The target is osmotically inducible protein C, from bacteria.

Target sequence: MKTLYRTQAIAQAGRNGEVHTLDNSLQLALALPTALGGNGKGNNPEQLLAAGYAACFSNALIHVAQKLGAPITSAPVTASVELLALADGRFNFAITLDVALAAAQPEQMAQAEQLVRLAHQTCPFSNAIRGNVVTRLRLNDIELEEKQ

Starting minibinder: GRITRAEFRRRARRILRRFSGSFRKFAEQLVEYFDELIEENPDEEDELARIGLSQLEDFLETAQRVERAERRRQQ

Predicted complex (target, then binder):
Amino acid sequence: MKTLYRTQAIAQAGRNGEVHTLDNSLQLALALPTALGGNGKGNNPEQLLAAGYAACFSNALIHVAQKLGAPITSAPVTASVELLALADGRFNFAITLDVALAAAQPEQMAQAEQLVRLAHQTCPFSNAIRGNVVTRLRLNDIELEEKQ
Amino acid sequence: GRITRAEFRRRARRILRRFSGSFRKFAEQLVEYFDELIEENPDEEDELARIGLSQLEDFLETAQRVERAERRRQQ
Repeated sequence: MKTLYRTQAIAQAGRNGEVHTLDNSLQLALALPTALGGNGKGNNPEQLLAAGYAACFSNALIHVAQKLGAPITSAPVTASVELLALADGRFNFAITLDVALAAAQPEQMAQAEQLVRLAHQTCPFSNAIRGNVVTRLRLNDIELEEKQ
Repeated sequence: GRITRAEFRRRARRILRRFSGSFRKFAEQLVEYFDELIEENPDEEDELARIGLSQLEDFLETAQRVERAERRRQQ
């Protein structure tokens, strides 16, 4: 195991304050969304997860495509994050990753599907949540069958 | 049992023969990806081999699905 990168962030007042990286390269005001009774005038941890995962998964797609000798420069990913209340009073997420990749022919669609599955094995967000968070993969609006 | 790099290559070669055309070329790239990854990470040999074989089997199933759909369109 080798550490490639380290970063730190601090938040002090939960959803009613702000969060920033210690180098101040990222700083966000936090607020509850209106759907949960807040004023909606800030960001929230669910948005941070969605943004981080979308970026991470998009990068994983580009990385594995390069490694497979079929480089791509665009890998649009939409990460949908649902905040769930569990029956025991805990909270968790359900996540959907919607990927758009060029796939004009059925063979290209099959290869793009495999690319998405390989990215899901490579992406550190995917590896961090595996076995704990219900995660769905979609490619060009088609849901991919889970193959655990 | 643990899957060594040699066993991974042996099993992957068997699976590769079940592909045709451009599907086999893509599958060969997938095998090379995992073979290199296993070589570079010997402490994770068994885990990477199992992931690689699972990914290759998944792709075979997908390729077979596409081929079945193509045959139906030609009726």

None of these binders has been made or tested, so every structure and outcome is a computed prediction.

What does the replacement Q29R do in the binder's second helix?

Result: The modelled interface improves. Gln29 touches only the target's Leu68, while the longer arginine also reaches Gly69, which may explain the gain. Q29R is carried forward.

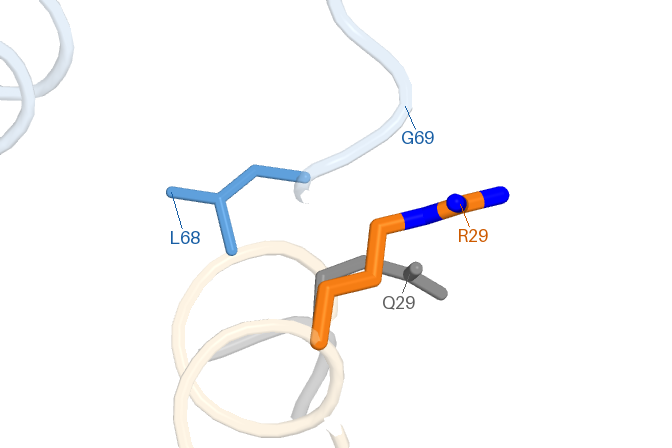
Q29R near the target's Leu68 and Gly69, with the old side chain in gray, the new one in orange and target residues in blue. Only one of the repeated predictions is pictured each time, with dashes for its possible hydrogen bonds; a bond that most other predictions lack is treated as absent in the text.

How does Q55L fare in the third helix?

Result: It is predicted to be neutral, and Gln55 stays. Leucine gives up the side-chain hydrogen bond to the target's Gln114, but makes a backbone one and rests against Arg117 and Leu118, perhaps an even trade. The binder's Glu61 loses its salt bridge to the target's Lys147.

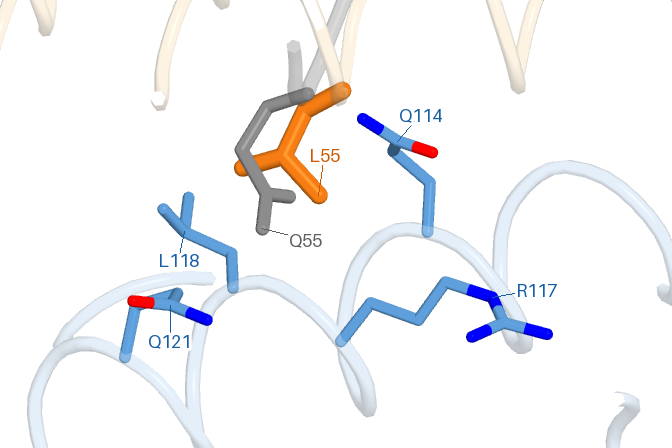
Q55L with the target's Gln114, Arg117, Leu118 and Gln121.

What about T62H, further along that helix?

Result: The mutant scores below the best design so far. Histidine keeps threonine's contact with the target's Ala110 and adds a hydrogen bond to Glu113, but the bridge from Glu61 to the target's Lys147 disappears. The ring may be too bulky here.

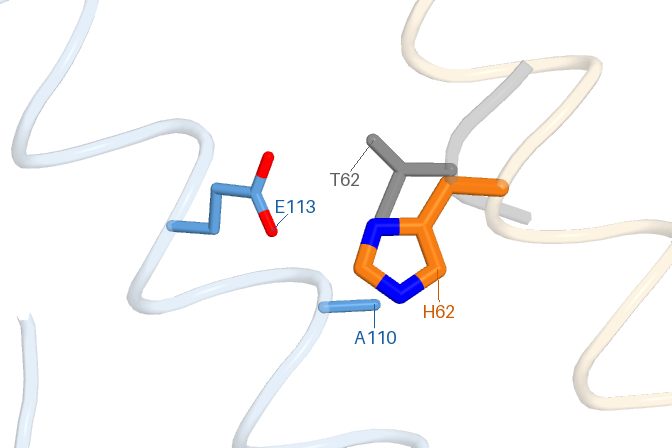
T62H beside the target's Ala110 and Glu113.

What happens with D58T, also in the third helix?

Result: This replacement is predicted to be beneficial and is kept. Aspartate touches the target's Lys147, whereas threonine lies against both Lys147 and Arg117. A compact, uncharged group may suit the hydrocarbon stems of these basic residues.

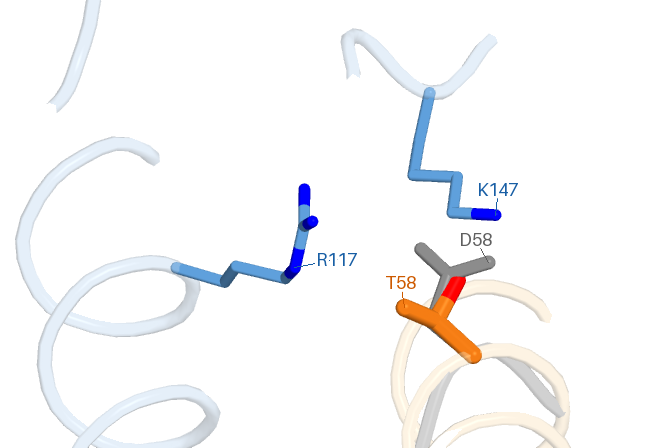
D58T with the target's Arg117 and Lys147.

How do F23G and T62I work together, one in each contacting helix?

Result: The modelled interface deteriorates. Phe23 covers the target's Glu107 and Ala110, but glycine only grazes Glu107. Ile62 adds Glu113 to its Ala110 contact, and the binder's Gln55 loses touch with Arg117. This mutant alone cannot show which replacement is responsible.

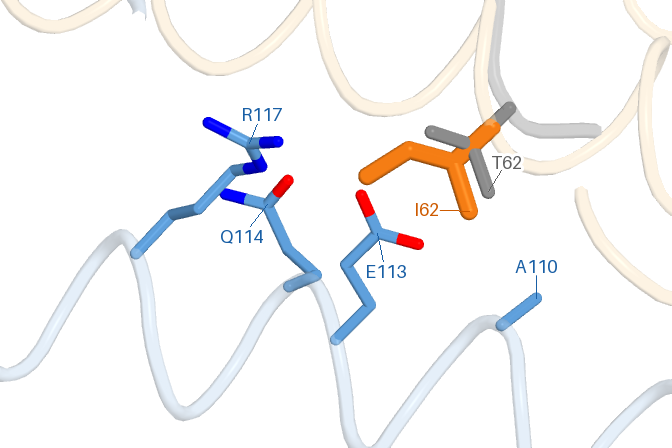
T62I among the target's Ala110, Glu113, Gln114 and Arg117.

What if the binder's Arg29 becomes aromatic, with R29Y?

Result: The change is predicted to be harmful. Tyrosine meets the target's Leu68 and Gly69, while the binder's Tyr33 loses its own contact with Leu68. A rigid ring may crowd that neighbour in a way flexible arginine does not.

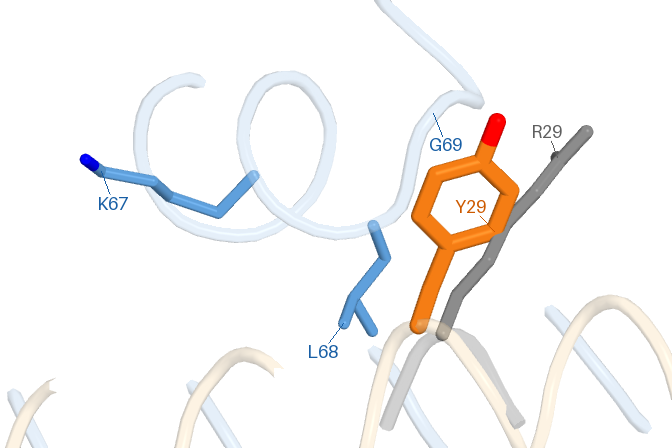
R29Y near the target's Lys67, Leu68 and Gly69.

What does a positive charge do at position 55, with Q55K?

Result: This mutant scores far below the best design so far. Lysine has only a backbone hydrogen bond to the target's Gln114 and loses glutamine's contact with Arg117. The binder's Arg65 also loses a salt bridge to Glu113. Since leucine is tolerated, repulsion from Arg117 is a plausible cause.

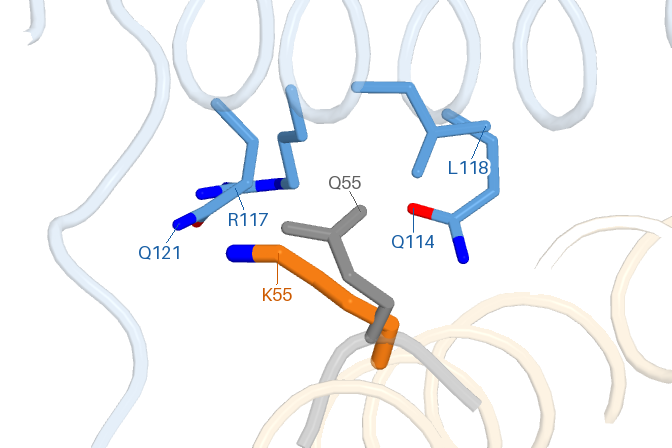
Q55K with the target's Gln114, Arg117, Leu118 and Gln121.

Does T62V, which swaps a hydroxyl for a methyl, matter?

Result: The modelled interface holds level, and Thr62 stays. Valine has nearly the same shape and meets the target's Ala110 as before, although the bridge from Arg65 to the target's Glu113 goes. Size seems to matter more here than the hydroxyl.

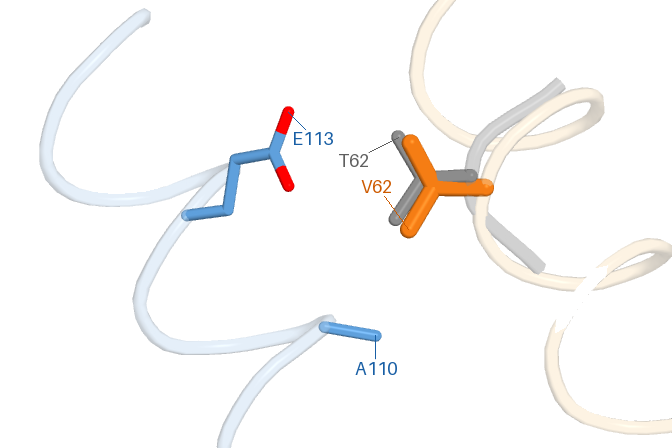
T62V beside the target's Ala110 and Glu113.

What follows from F59N, midway along the third helix?

Result: It is predicted to be strongly deleterious. Phe59 spreads across the target's Ala110, Gln111 and Gln114, while the small, polar asparagine merely brushes Ala110 and Gln114. The binder's Phe23 and Glu70 gain contact with Pro106, and Thr62 with Glu113, but these apparently cannot replace the ring.

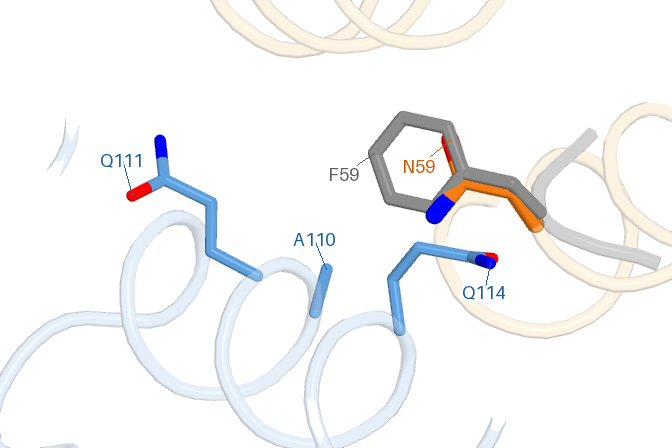
F59N facing the target's Ala110, Gln111 and Gln114.

How does an acid fare at position 58, with T58E?

Result: The modelled interface deteriorates sharply. Glutamate keeps the contacts with the target's Arg117 and Lys147 and even forms a salt bridge with Arg117, while the binder's Arg65 loses its bridge to Glu113. The contacts do not readily explain so large a drop, but both acids fare worse than threonine.

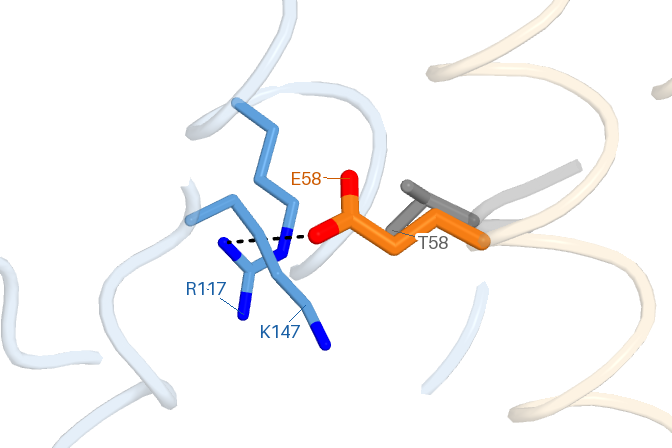
T58E with the target's Arg117 and Lys147.

What about Q55T and V66K together in the third helix?

Result: The pair is predicted to be very harmful. Thr55 loses the hydrogen bond to the target's Gln114 and the contact with Arg117, and the binder's Tyr33 parts from Leu118. Lys66 keeps valine's contact with the target's Pro106, adding Met109 and a salt bridge to Glu113. The shortened residue 55 is a suspect, but neither replacement is tried alone.

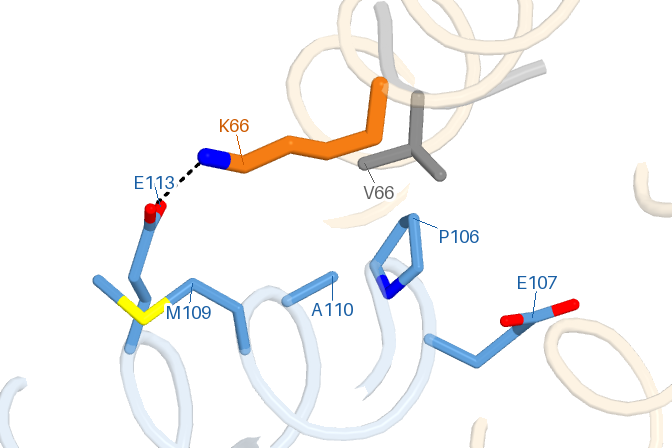
V66K near the target's Pro106, Glu107, Met109, Ala110 and Glu113.

How does the binder respond to F26Y with T58I?

Result: The mutant scores about level with the best design so far and is set aside. Tyr26, in the second helix, hydrogen-bonds to the backbone of the target's Gln111 and still meets Gln114, but loses phenylalanine's contacts with Leu68 and Leu115. Ile58 touches Arg117 and Lys147 as threonine does. The binder's Gln55 and Phe59 lose contact with Arg117 and Gln111, respectively, so gains and losses may cancel.

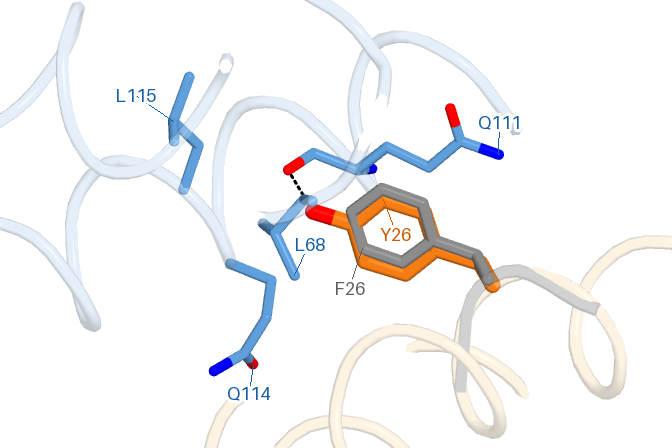
F26Y among the target's Leu68, Gln111, Gln114 and Leu115.

What does a large ring do late in the third helix, with V66W?

Result: It is predicted to be harmless but no better, so Val66 stays. Tryptophan extends beyond the target's Pro106 to Met109 and Ala110 and hydrogen-bonds to Glu113. There seems to be room here, though the added contacts bring no advantage.

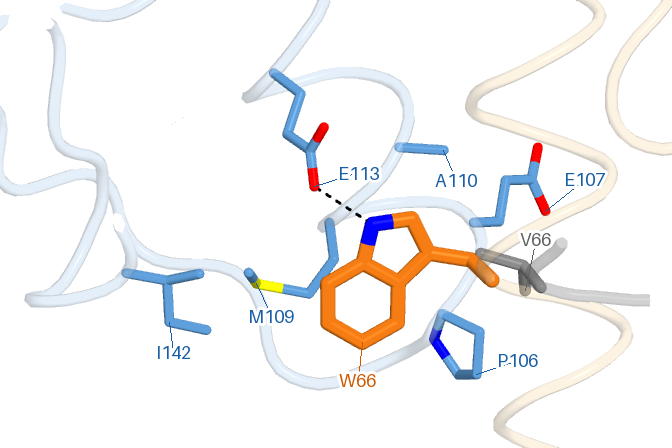
V66W with the target's Pro106, Glu107, Met109, Ala110, Glu113 and Ile142.

What does T62I do by itself?

Result: The mutant scores below the best design so far, so T62I could account for the earlier setback with F23G. Isoleucine touches the target's Glu113 as well as Ala110, and the binder's Tyr33 loses Leu68. Taken with histidine and valine, this suggests that position 62 prefers nothing larger than threonine or valine.

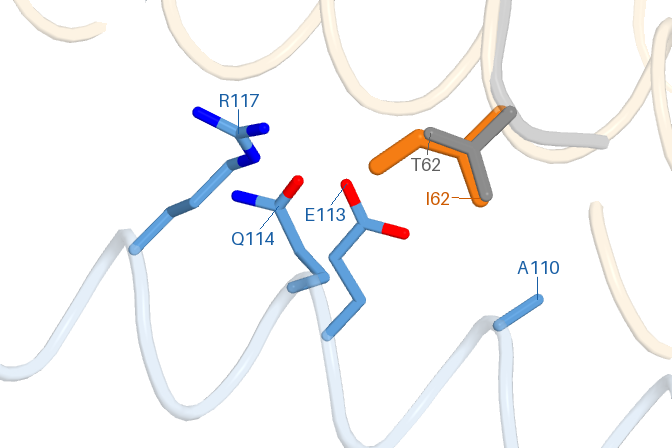
T62I alone, among the target's Ala110, Glu113, Gln114 and Arg117.

What happens with Y33A in the second helix?

Result: The replacement is predicted to be deleterious. Tyrosine spans the target's Lys67, Leu68 and Leu118, whereas alanine scarcely reaches Leu68. The binder's Leu30 and Gln55 also lose contact with Gln114 and Arg117, respectively. The ring probably helps cover this largely nonpolar patch.

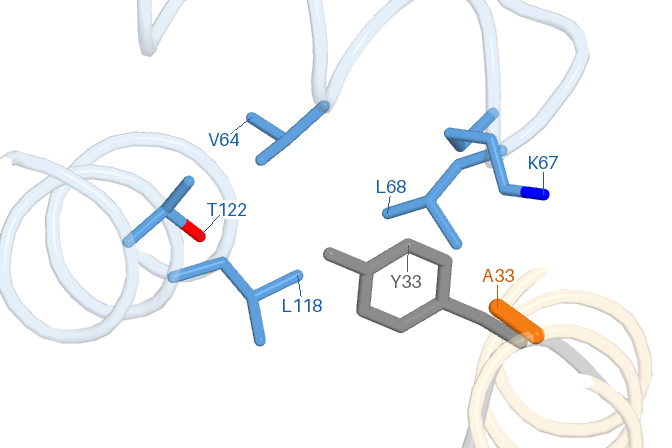
Y33A facing the target's Val64, Lys67, Leu68, Leu118 and Thr122.

And L30A, one helical turn away?

Result: The modelled interface deteriorates. Leucine sits against the target's Gln114 and Leu118, but alanine touches only Leu68, and the binder's Tyr33 loses Leu118 too. The short side chain likely leaves a gap.

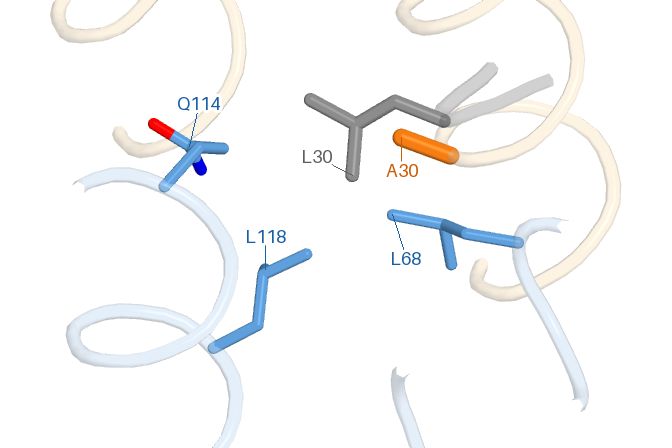
L30A with the target's Leu68, Gln114 and Leu118.

What about L30M at the same position?

Result: It is predicted to be helpful and is carried forward. Methionine touches the target's Gln114 and Leu118 just as leucine does, while the binder's Tyr33 loses Leu118 and Gln55 loses Arg117. The contacts do not explain the gain, though an unbranched, flexible chain may fit better.

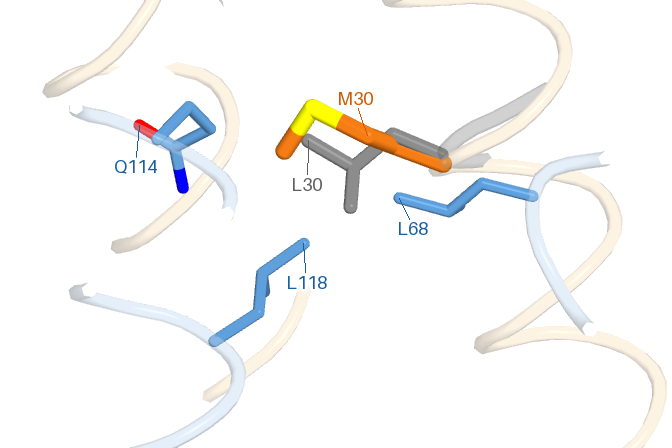
L30M with the target's Leu68, Gln114 and Leu118.

Does the charge reversal E32K in the second helix make a difference?

Result: It is predicted to be neutral, and Glu32 stays. Neither glutamate nor lysine makes lasting contact with the target, which probably explains the indifference.

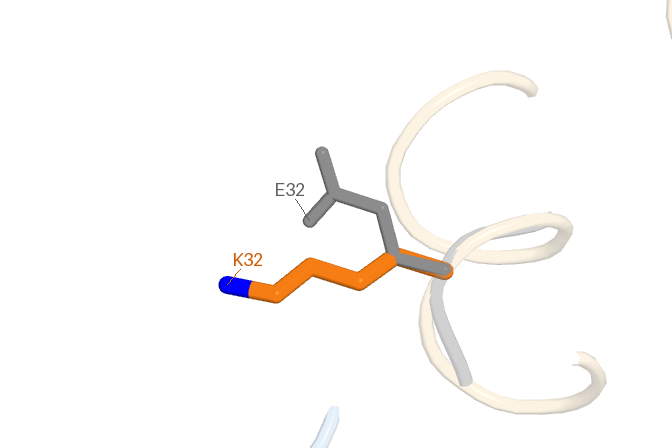
E32K, with no target residue near enough to draw.

How do F23N and R29S fare together in the second helix?

Result: The mutant scores above the best design so far, and both replacements are kept. Asn23 gives up the target's Ala110, stays against Glu107 and hydrogen-bonds to Gln111. Ser29 still touches the target's Leu68 and adds a hydrogen bond to its backbone. The binder's Ser22 gains hydrogen bonds to Gln111, and Phe59 a backbone one to Gln114. This polar network may explain the gain, but neither replacement can be credited alone.

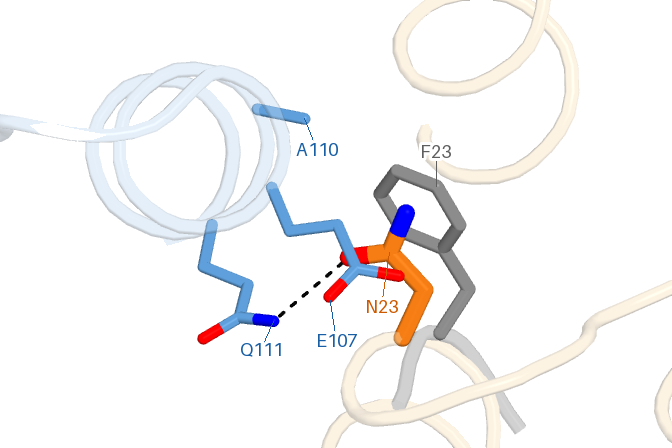
F23N beside the target's Glu107, Ala110 and Gln111.

That mutant is the best design overall. It differs from the start by F23N, Q29S, L30M and D58T, scores far above it, and has a confidently predicted interface.

Final sequence: GRITRAEFRRRARRILRRFSGSNRKFAESMVEYFDELIEENPDEEDELARIGLSQLETFLETAQRVERAERRRQQ

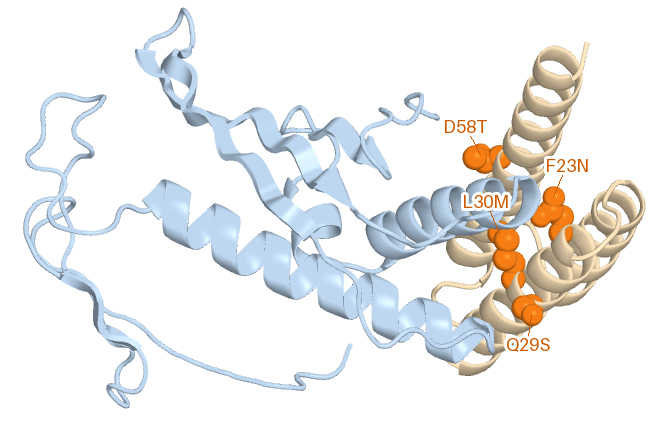
The final complex, with the target in pale blue, the binder in pale orange and side chains changed from the start as orange spheres.

For this target, the predictions favor a binder with substantial nonpolar or aromatic side chains at the centre of two helices. Phe59 lies over the target's Ala110, Gln111 and Gln114, Met30 against Gln114 and Leu118, and Tyr33 against Lys67 and Leu68. Shrinking any of these three positions is predicted to be harmful. The binder's Phe26 and Phe34 complete the cover over Leu68 and Leu118.

Around that centre, the models favor small polar residues, with Asn23 and Ser29 as a pair, joined by Ser22, hydrogen-bonding to the target's Glu107, Gln111 and Leu68 backbone. Binder position 55 accepts glutamine or leucine, position 58 does well with uncharged threonine, and position 62 suits threonine or valine. Positions 32 and 66 appear more forgiving.

The predictions argue against lysine at 55, acids at 58, larger side chains at 62 and tyrosine at 29. An added salt bridge or hydrogen bond is not enough in itself, since several mutants gain one and still score lower.